# Editing a nanobody against UPF0102 protein PvtlMGM1_1493

The starting design is a nanobody that rests all three CDR loops on the Bacteroidales UPF0102 protein PvtlMGM1_1493.

Target sequence: MAEHNDFGQWGERVAADFLEQKGYGIMRRNWRFGHRDIDIIAVDRDTLVIAEVKTRAGNTLTEPETAVDSRKMRSLAMAANAFVKKHGIDAPIRFDIIAVTGASGGEYSINHIKDAFTPLPY

Starting nanobody: EVQLVESGGGLVQPGGSLRLSCAASGFTFRIYTMYWVRQAPGKGLEWVSEINANGSSTKYPQSVRGRFTISRDNAKNTLYLQMNSLRPEDTAVYYCAKGLGEPSGGLTDEFFDVRGQGTLVTVSS

Folding the sequences together gives this model.
């Protein structure tokens, strides 16, 4: 149980560092609204970026790293809307996926998919 | 690079008023929560005001509520603090600061990693 949290937390740290290296401002990590979570909230120039982090071991051949089901997309959109309303933010919102493949303490790779999906409002 | 430059401080008598300004550059000002903090001689930093990104929500500690008003002009990338009914205990160096978004999210300290030289407010007869 602790190792699953550590692996995911490692992936999120890697993703946040990656975004900072690209010049993004990290606004929040692990923001919660009810039962909804946003892994990273960042700023890319004039755009608020909601980043979903996917962390996996390099020998796993499962679903595509870009896959986000419709329920998750709706959950992220609702959480993002709550965040911008709470903080009075008037900016375009972009939803990204950051796929981190590898292991803590070892080699890893990052695939950053900008504007990975456009969740339907609801 | 992120820069915050405070101005408008000075010497004022008790009961007087001052308006502080903070010019911001190097980041997207209009989407960040902004703060005023102050440091009295020989003391630590004290939070004195907060304003959300579009200016719709403001917060103040009891020590300044009703006397200080924070505002912002997102078109000019400028933060303001109107200080009325000033008291000797308001004497301090005043700094503006950029927030990381949610101050009540249970995380550690907000990072005030960029501050200018501040602007000195002295309230004395």
């Amino acid at each position: 149980m602790a190792e699953h949290n550590d692996f995911g937390q490692w992936g999120e740290r890697v993703a946040a560092d990656f975004l900072e290296q690209k010049g993004y401002g990290i606004m929040r990590r692990n923001w919660r609204f009810g039962h909804r979570d946003i892994d990273i909230i960042a700023v890319d120039r004039d755009t608020l970026v909601i980043a979903e982090v996917k962390t996996r071991a390099g020998n796993t051949l499962t679903e595509p790293e870009t896959a986000v089901d419709s329920r998750k997309m709706r959950s992220l959109a609702m959480a993002a809307n709550a965040f911008v309303k709470k903080h009075g933010i008037d900016a375009p919102i972009r939803f990204d996926i950051i796929a981190v493949t590898g292991a803590s303490g070892g080699e890893y790779s990052i695939n950053h998919i900008k504007d990975a999906f456009t969740p339907l409002p609801y | 690079e992120v820069q915050l430059v405070e101005s408008g401080g000075g010497l004022v008598q008790p009961g007087g008023s001052l308006r502080l300004s903070c010019a911001a550059s190097g980041f997207t000002f209009r989407i960040y929560t902004m703060y005023w903090v102050r440091q009295a001689p020989g003391k630590g930093l004290e939070w004195v005001s907060e304003i959300n990104a579009n200016g719709s929500s403001t917060k103040y500690p009891q020590s300044v509520r009703g006397r200080f008003t924070i505002s912002r002009d997102n078109a000019k990338n400028t933060l303001y603090l109107q200080m009325n009914s000033l008291r000797p205990e308001d004497t301090a160096v005043y700094y503006c600061a950029k927030g990381l978004g949610e101050p009540s999210g249970g995380l550690t300290d907000e990072f005030f990693d960029v501050r200018g030289q501040g602007t000195l407010v002295t309230v004395s007869s």

All structures and binding outcomes here are computed, and none is measured. Numbering is sequential along each chain, not by an antibody scheme.

In CDR1, I31 and Y32 lie against target M27 and V43, while R30 forms a salt bridge with target D46. CDR2 hydrogen-bonds to the backbone of target H87 and G88, and E102 in CDR3 pairs with target K86. Each step edits the template, meaning the best nanobody so far.

Step 1. Q: T28 hydrogen-bonds to the backbone of target R45, and I31 touches target M27, V43 and I89. What does T28→K + I31→F do? A: Predicted affinity is higher, and this becomes the template. K28 lies against target V43 and R45. F31 keeps isoleucine's partners and adds target D46, T47, L48 and A91, while binder N54 gains a hydrogen bond to target D90. The ring probably fills a largely hydrophobic patch better, though neither edit is tested alone.

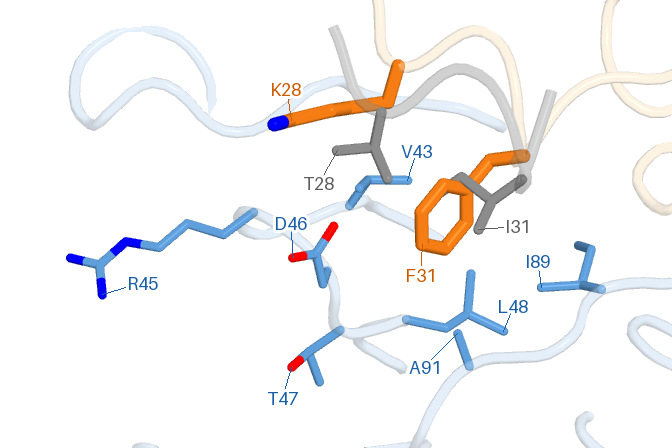
T28→K + I31→F, with old side chains gray, new ones orange, and target residues including V43, L48 and I89 blue. In every panel, a dashed line is a polar contact in that particular model; the discussion ignores those that don't recur across predictions.

Step 2. Q: G99 has no stable partner, and the G101 backbone hydrogen-bonds to target H87. How does G99→A + G101→E fare? A: Predicted binding is about unchanged, so the template stays. A99 finds no partner and E101 only grazes target R28, although binder E102 gains a salt bridge to target K86.

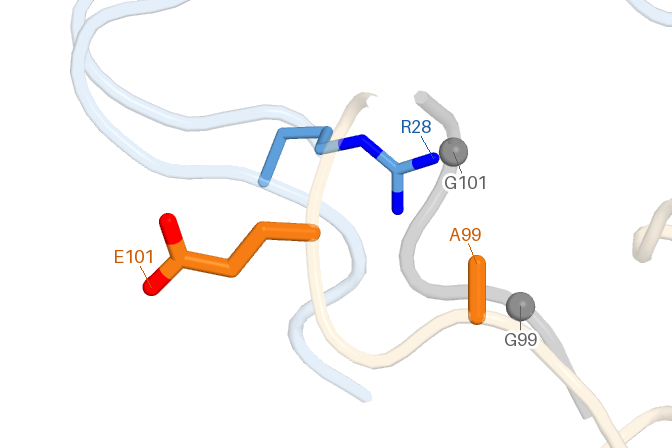
G99→A + G101→E near target R28, with the old binder overlaid on the new pose.

Step 3. Q: N54 hydrogen-bonds to target G88 and D90, while L100 brushes target M27 and R28. What follows from N54→T + L100→E? A: Predicted affinity is much lower. E100 forms a salt bridge with target R28, but T54 loses target D90 and keeps only its hydrogen bonds to G88. The new charge pair may not repay the loss of asparagine's fit.

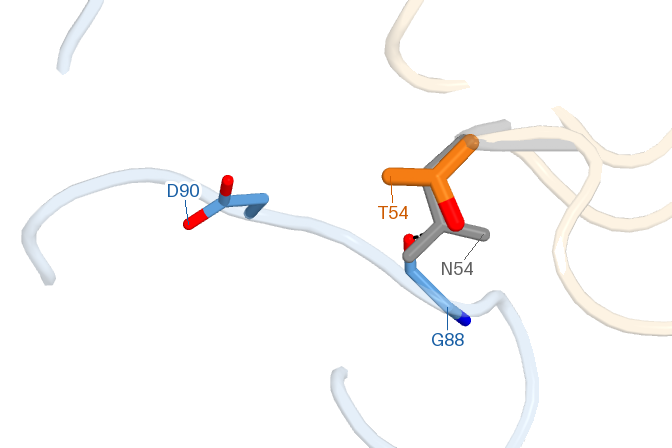
N54→T beside target G88 and D90.

Step 4. Q: F31 fills its patch, Y32 touches target M27, and P103 contacts target W31 and K86. What about F31→P + Y32→W + P103→Q? A: The variant underperforms badly in silico. It has no reliable pose, so its contacts are unknown. Proline in CDR1, which removes the aromatic ring and constrains the backbone, is one plausible cause.

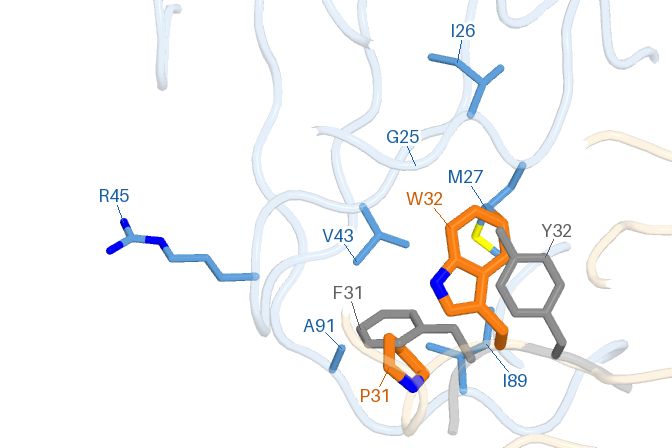
F31→P + Y32→W near target M27, V43 and I89.

Step 5. Q: N52 leans on target H87, with F31 and P103 placed as before. How does F31→V + N52→Y + P103→D compare? A: It is predicted to impair binding severely, and the nanobody cannot be placed with confidence. Valine may be too small for the hydrophobic patch, but either other edit could contribute.

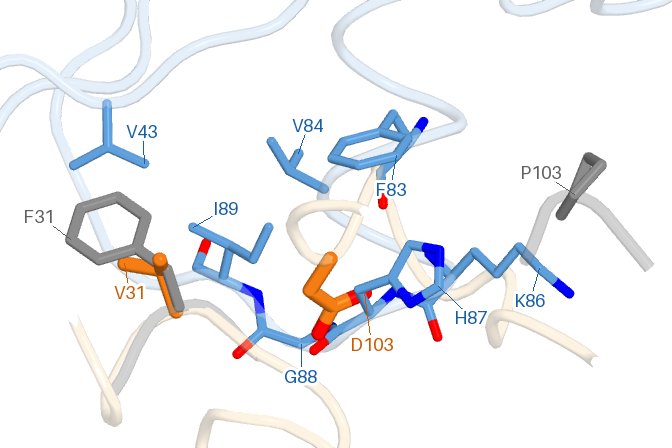
F31→V + P103→D overlaid on the earlier pose, with target V43, K86 and I89.

Step 6. Q: R30 bonds to target D46 and D90, A53 meets target H87 and I89, and L100 skims target M27 and R28. What does R30→W + A53→R + L100→M do? A: Predicted affinity is far lower, with no dependable pose. Tryptophan cannot make arginine's salt bridge, and a long side chain at 53 may crowd the backbone pairing.

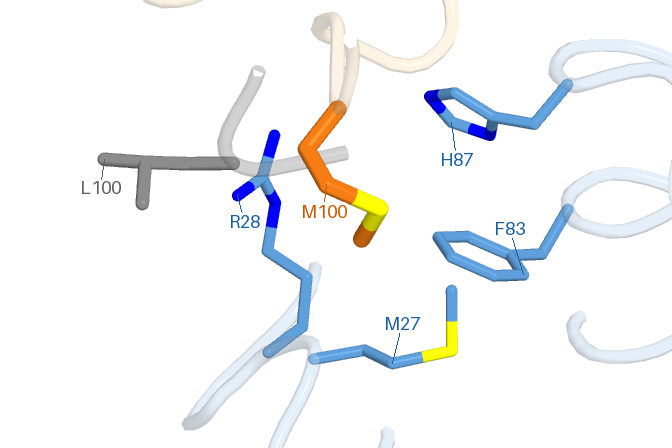
L100→M near target M27, R28, F83 and H87.

Step 7. Q: N54 engages target G88 and D90, and G101 bonds to target H87. How does N54→D + G101→H fare? A: It underperforms in silico. D54 keeps the backbone pairing with target G88 but loses D90, possibly because the two acids repel. H101 gives up the hydrogen bond and only brushes target M27, R28 and R29.

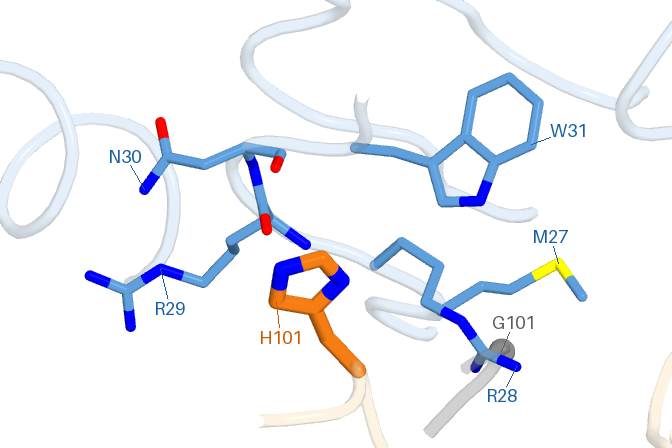
G101→H near target M27, R28 and R29, with the old binder overlaid on the new pose.

Step 8. Q: N52 and G101 both contact target H87, while G106 has no lasting contact. What comes of N52→S + G101→E + G106→E? A: These edits are predicted to improve binding and enter the template. E101 forms a salt bridge with target R28 and a hydrogen bond to target W31. S52 grazes target H87 and G88, and E106 stays free. The new bonds may help, but G101→E did not make them in step 2, so its effect seems to depend on the accompanying edits.

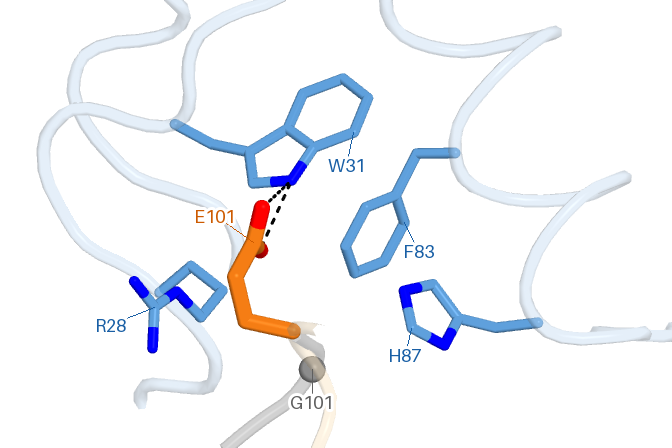
G101→E with target R28, W31, F83 and H87.

Step 9. Q: K28 rests on target V43 and R45, and Y32 on target M27. What does K28→E + Y32→F do? A: Predicted affinity is lower. F32 still touches target M27, but E28 loses target R45, and binder E101 no longer lies snugly against target R28. Lost packing may matter, as may the reversed charge or missing hydroxyl.

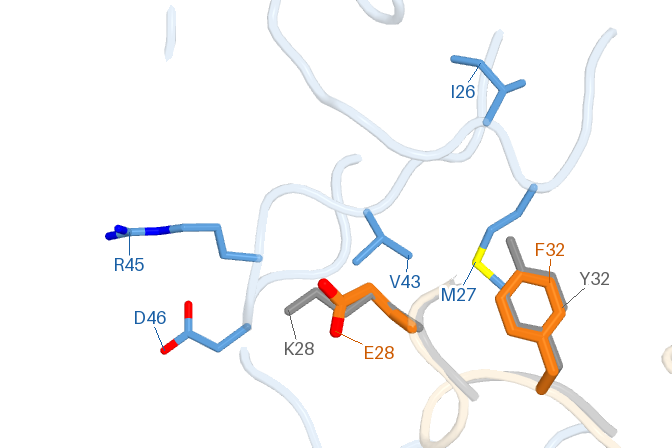
K28→E + Y32→F near target M27, V43 and R45.

Step 10. Q: K28 sits as before, and R30 bonds to target D46 and D90. How does K28→Y + R30→E compare? A: The pair is predicted to impair binding. Y28 preserves lysine's contacts, whereas E30 holds none. An acid is probably a poor match for two target aspartates.

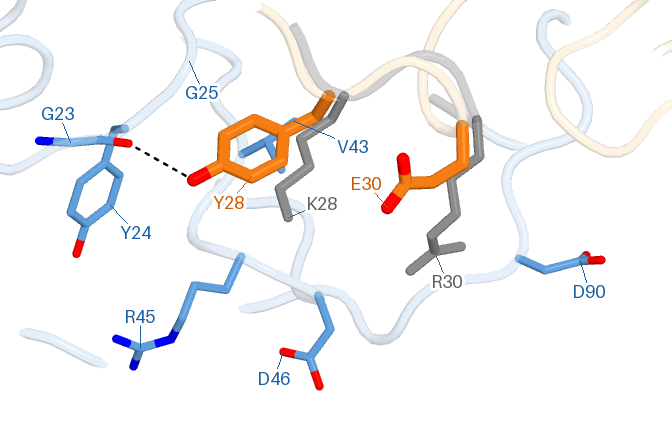
K28→Y + R30→E near target V43, R45, D46 and D90.

Step 11. Q: Neither G99 nor F111 touches the target consistently. What follows from G99→A + F111→D? A: The variant outperforms the template in silico and replaces it. A99 just reaches target R28 and D111 has no partner, so their own contacts explain little. The benefit may be indirect: binder E102 gains a salt bridge with target R28 and packing against target W31 and K86.

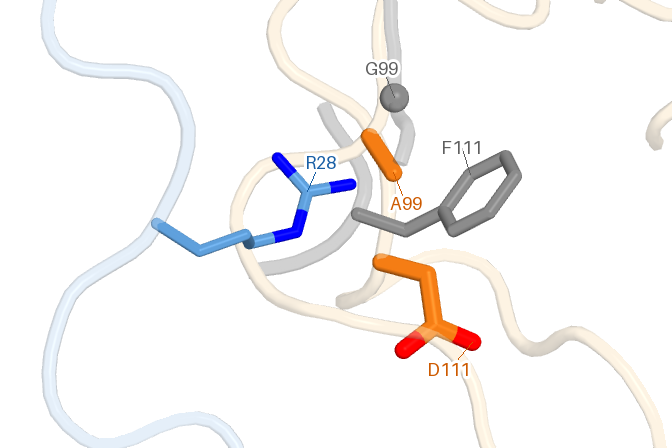
G99→A + F111→D with target R28.

Step 12. Q: R30 holds target D46 and D90, and the P103 backbone hydrogen-bonds to target K86. What about R30→H + P103→Q? A: Predicted affinity is much lower. The pose shifts, H30 merely grazes target D46, Q103 skims target R29, and binder E102 loses target W31 and K86. Histidine probably lacks the necessary reach and charge, and proline may have been bracing CDR3.

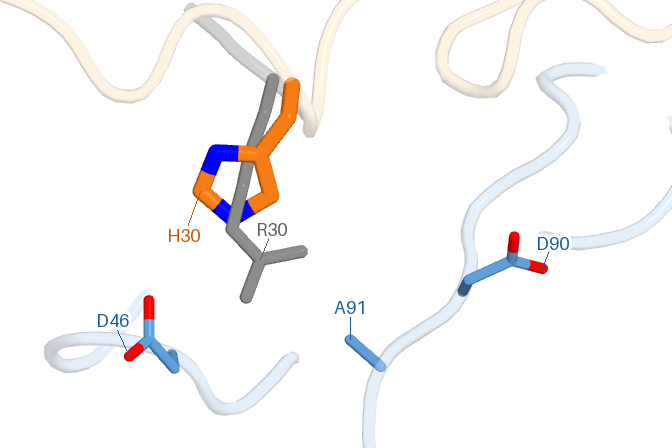
R30→H near target D46, D90 and A91.

Step 13. Q: Y32 touches target M27, while A53 pairs with the backbone of target H87 and lies against target I89. How does Y32→W + A53→L fare? A: It underperforms by a wide margin in silico, and no trustworthy pose emerges. Both edits add bulk, so crowding at either site is plausible.

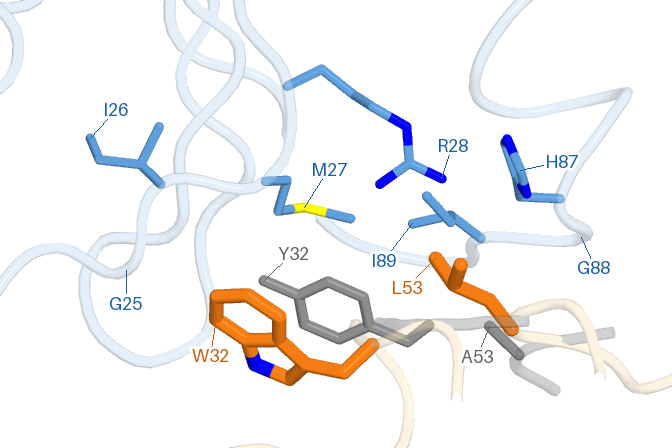
Y32→W + A53→L near target M27, H87 and I89.

Step 14. Q: R30 pairs with target D46, and F31 covers the patch around target V43 and I89. What does R30→N + F31→S do? A: It is predicted to impair binding greatly, leaving the pose uncertain. Short polar side chains presumably replace neither the salt bridge nor the buried ring.

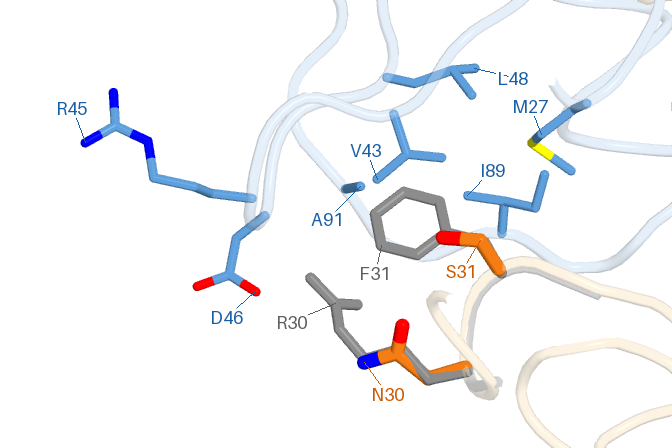
R30→N + F31→S overlaid on the earlier pose, with target V43, D46 and I89.

Step 15. Q: N54 bonds to target G88 and D90, and E102 contacts target R28, W31, K86 and H87. What comes of N54→E + E102→S? A: Predicted affinity is far lower. E54 loses target D90, S102 has no stable contact, and binder P103 releases target K86. Binder E101 picks up a salt bridge to that lysine, apparently too little to compensate.

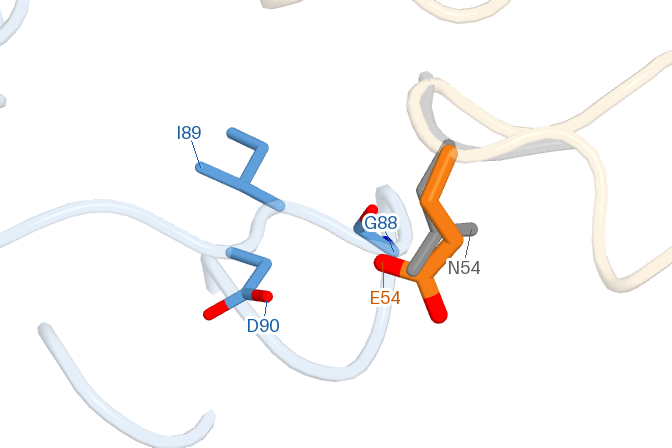
N54→E beside target G88, I89 and D90.

Step 16. Q: Starting from those same contacts, how does N54→Q + E102→A compare? A: It underperforms heavily in silico. Q54 keeps the backbone pairing with target G88 and touches target D90, but lacks asparagine's side-chain hydrogen bonds. A102 makes no lasting contact, and binder P103 again releases target K86. Extra length at 54 and lost charge at 102 may both be costly.

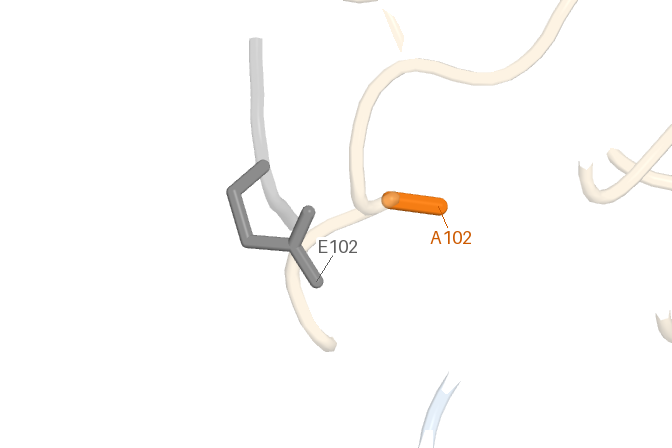
E102→A, with the old binder overlaid on the new pose and no target residue near enough to draw.

The best design is the template from step 11, carrying T28→K + I31→F + N52→S + G99→A + G101→E + G106→E + F111→D. Its predicted affinity is far higher than the starting design's, and its interface is modelled with confidence.

Final nanobody: EVQLVESGGGLVQPGGSLRLSCAASGFKFRFYTMYWVRQAPGKGLEWVSEISANGSSTKYPQSVRGRFTISRDNAKNTLYLQMNSLRPEDTAVYYCAKALEEPSGELTDEDFDVRGQGTLVTVSS

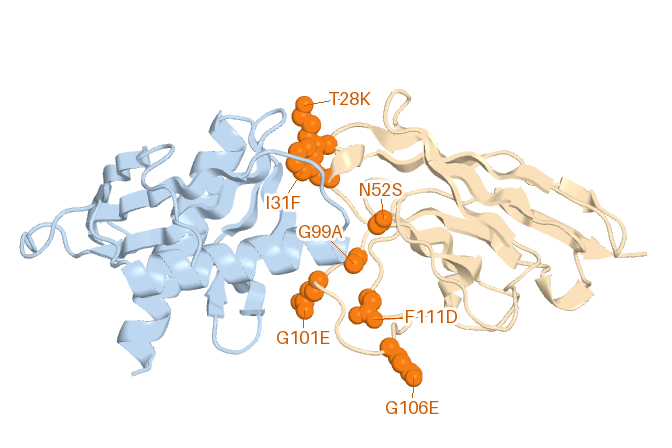
The final complex, with the target pale blue, the binder pale orange and the changed side chains as orange spheres.

The predictions favor three anchors on this target, though edits always come in groups, so individual roles are inferred. In CDR1, they favor an aromatic F31 on the patch formed by target M27, V43, L48, I89 and A91, and a long, positive R30 facing target D46, with K28 and Y32 packing alongside. In CDR2, they favor a small A53 and the short amide of N54, which pair with the backbone of target H87 and G88 and reach target D90. In CDR3, they favor an acidic E102 between target R28 and K86, followed by P103, and the loop accommodates further acids at 101, 106 and 111.

The edits to avoid are those seen in variants with lower predicted affinity: replacing the binder's R30 or N54, shrinking F31, enlarging Y32 or A53, and removing the charge of E102 or the ring of P103.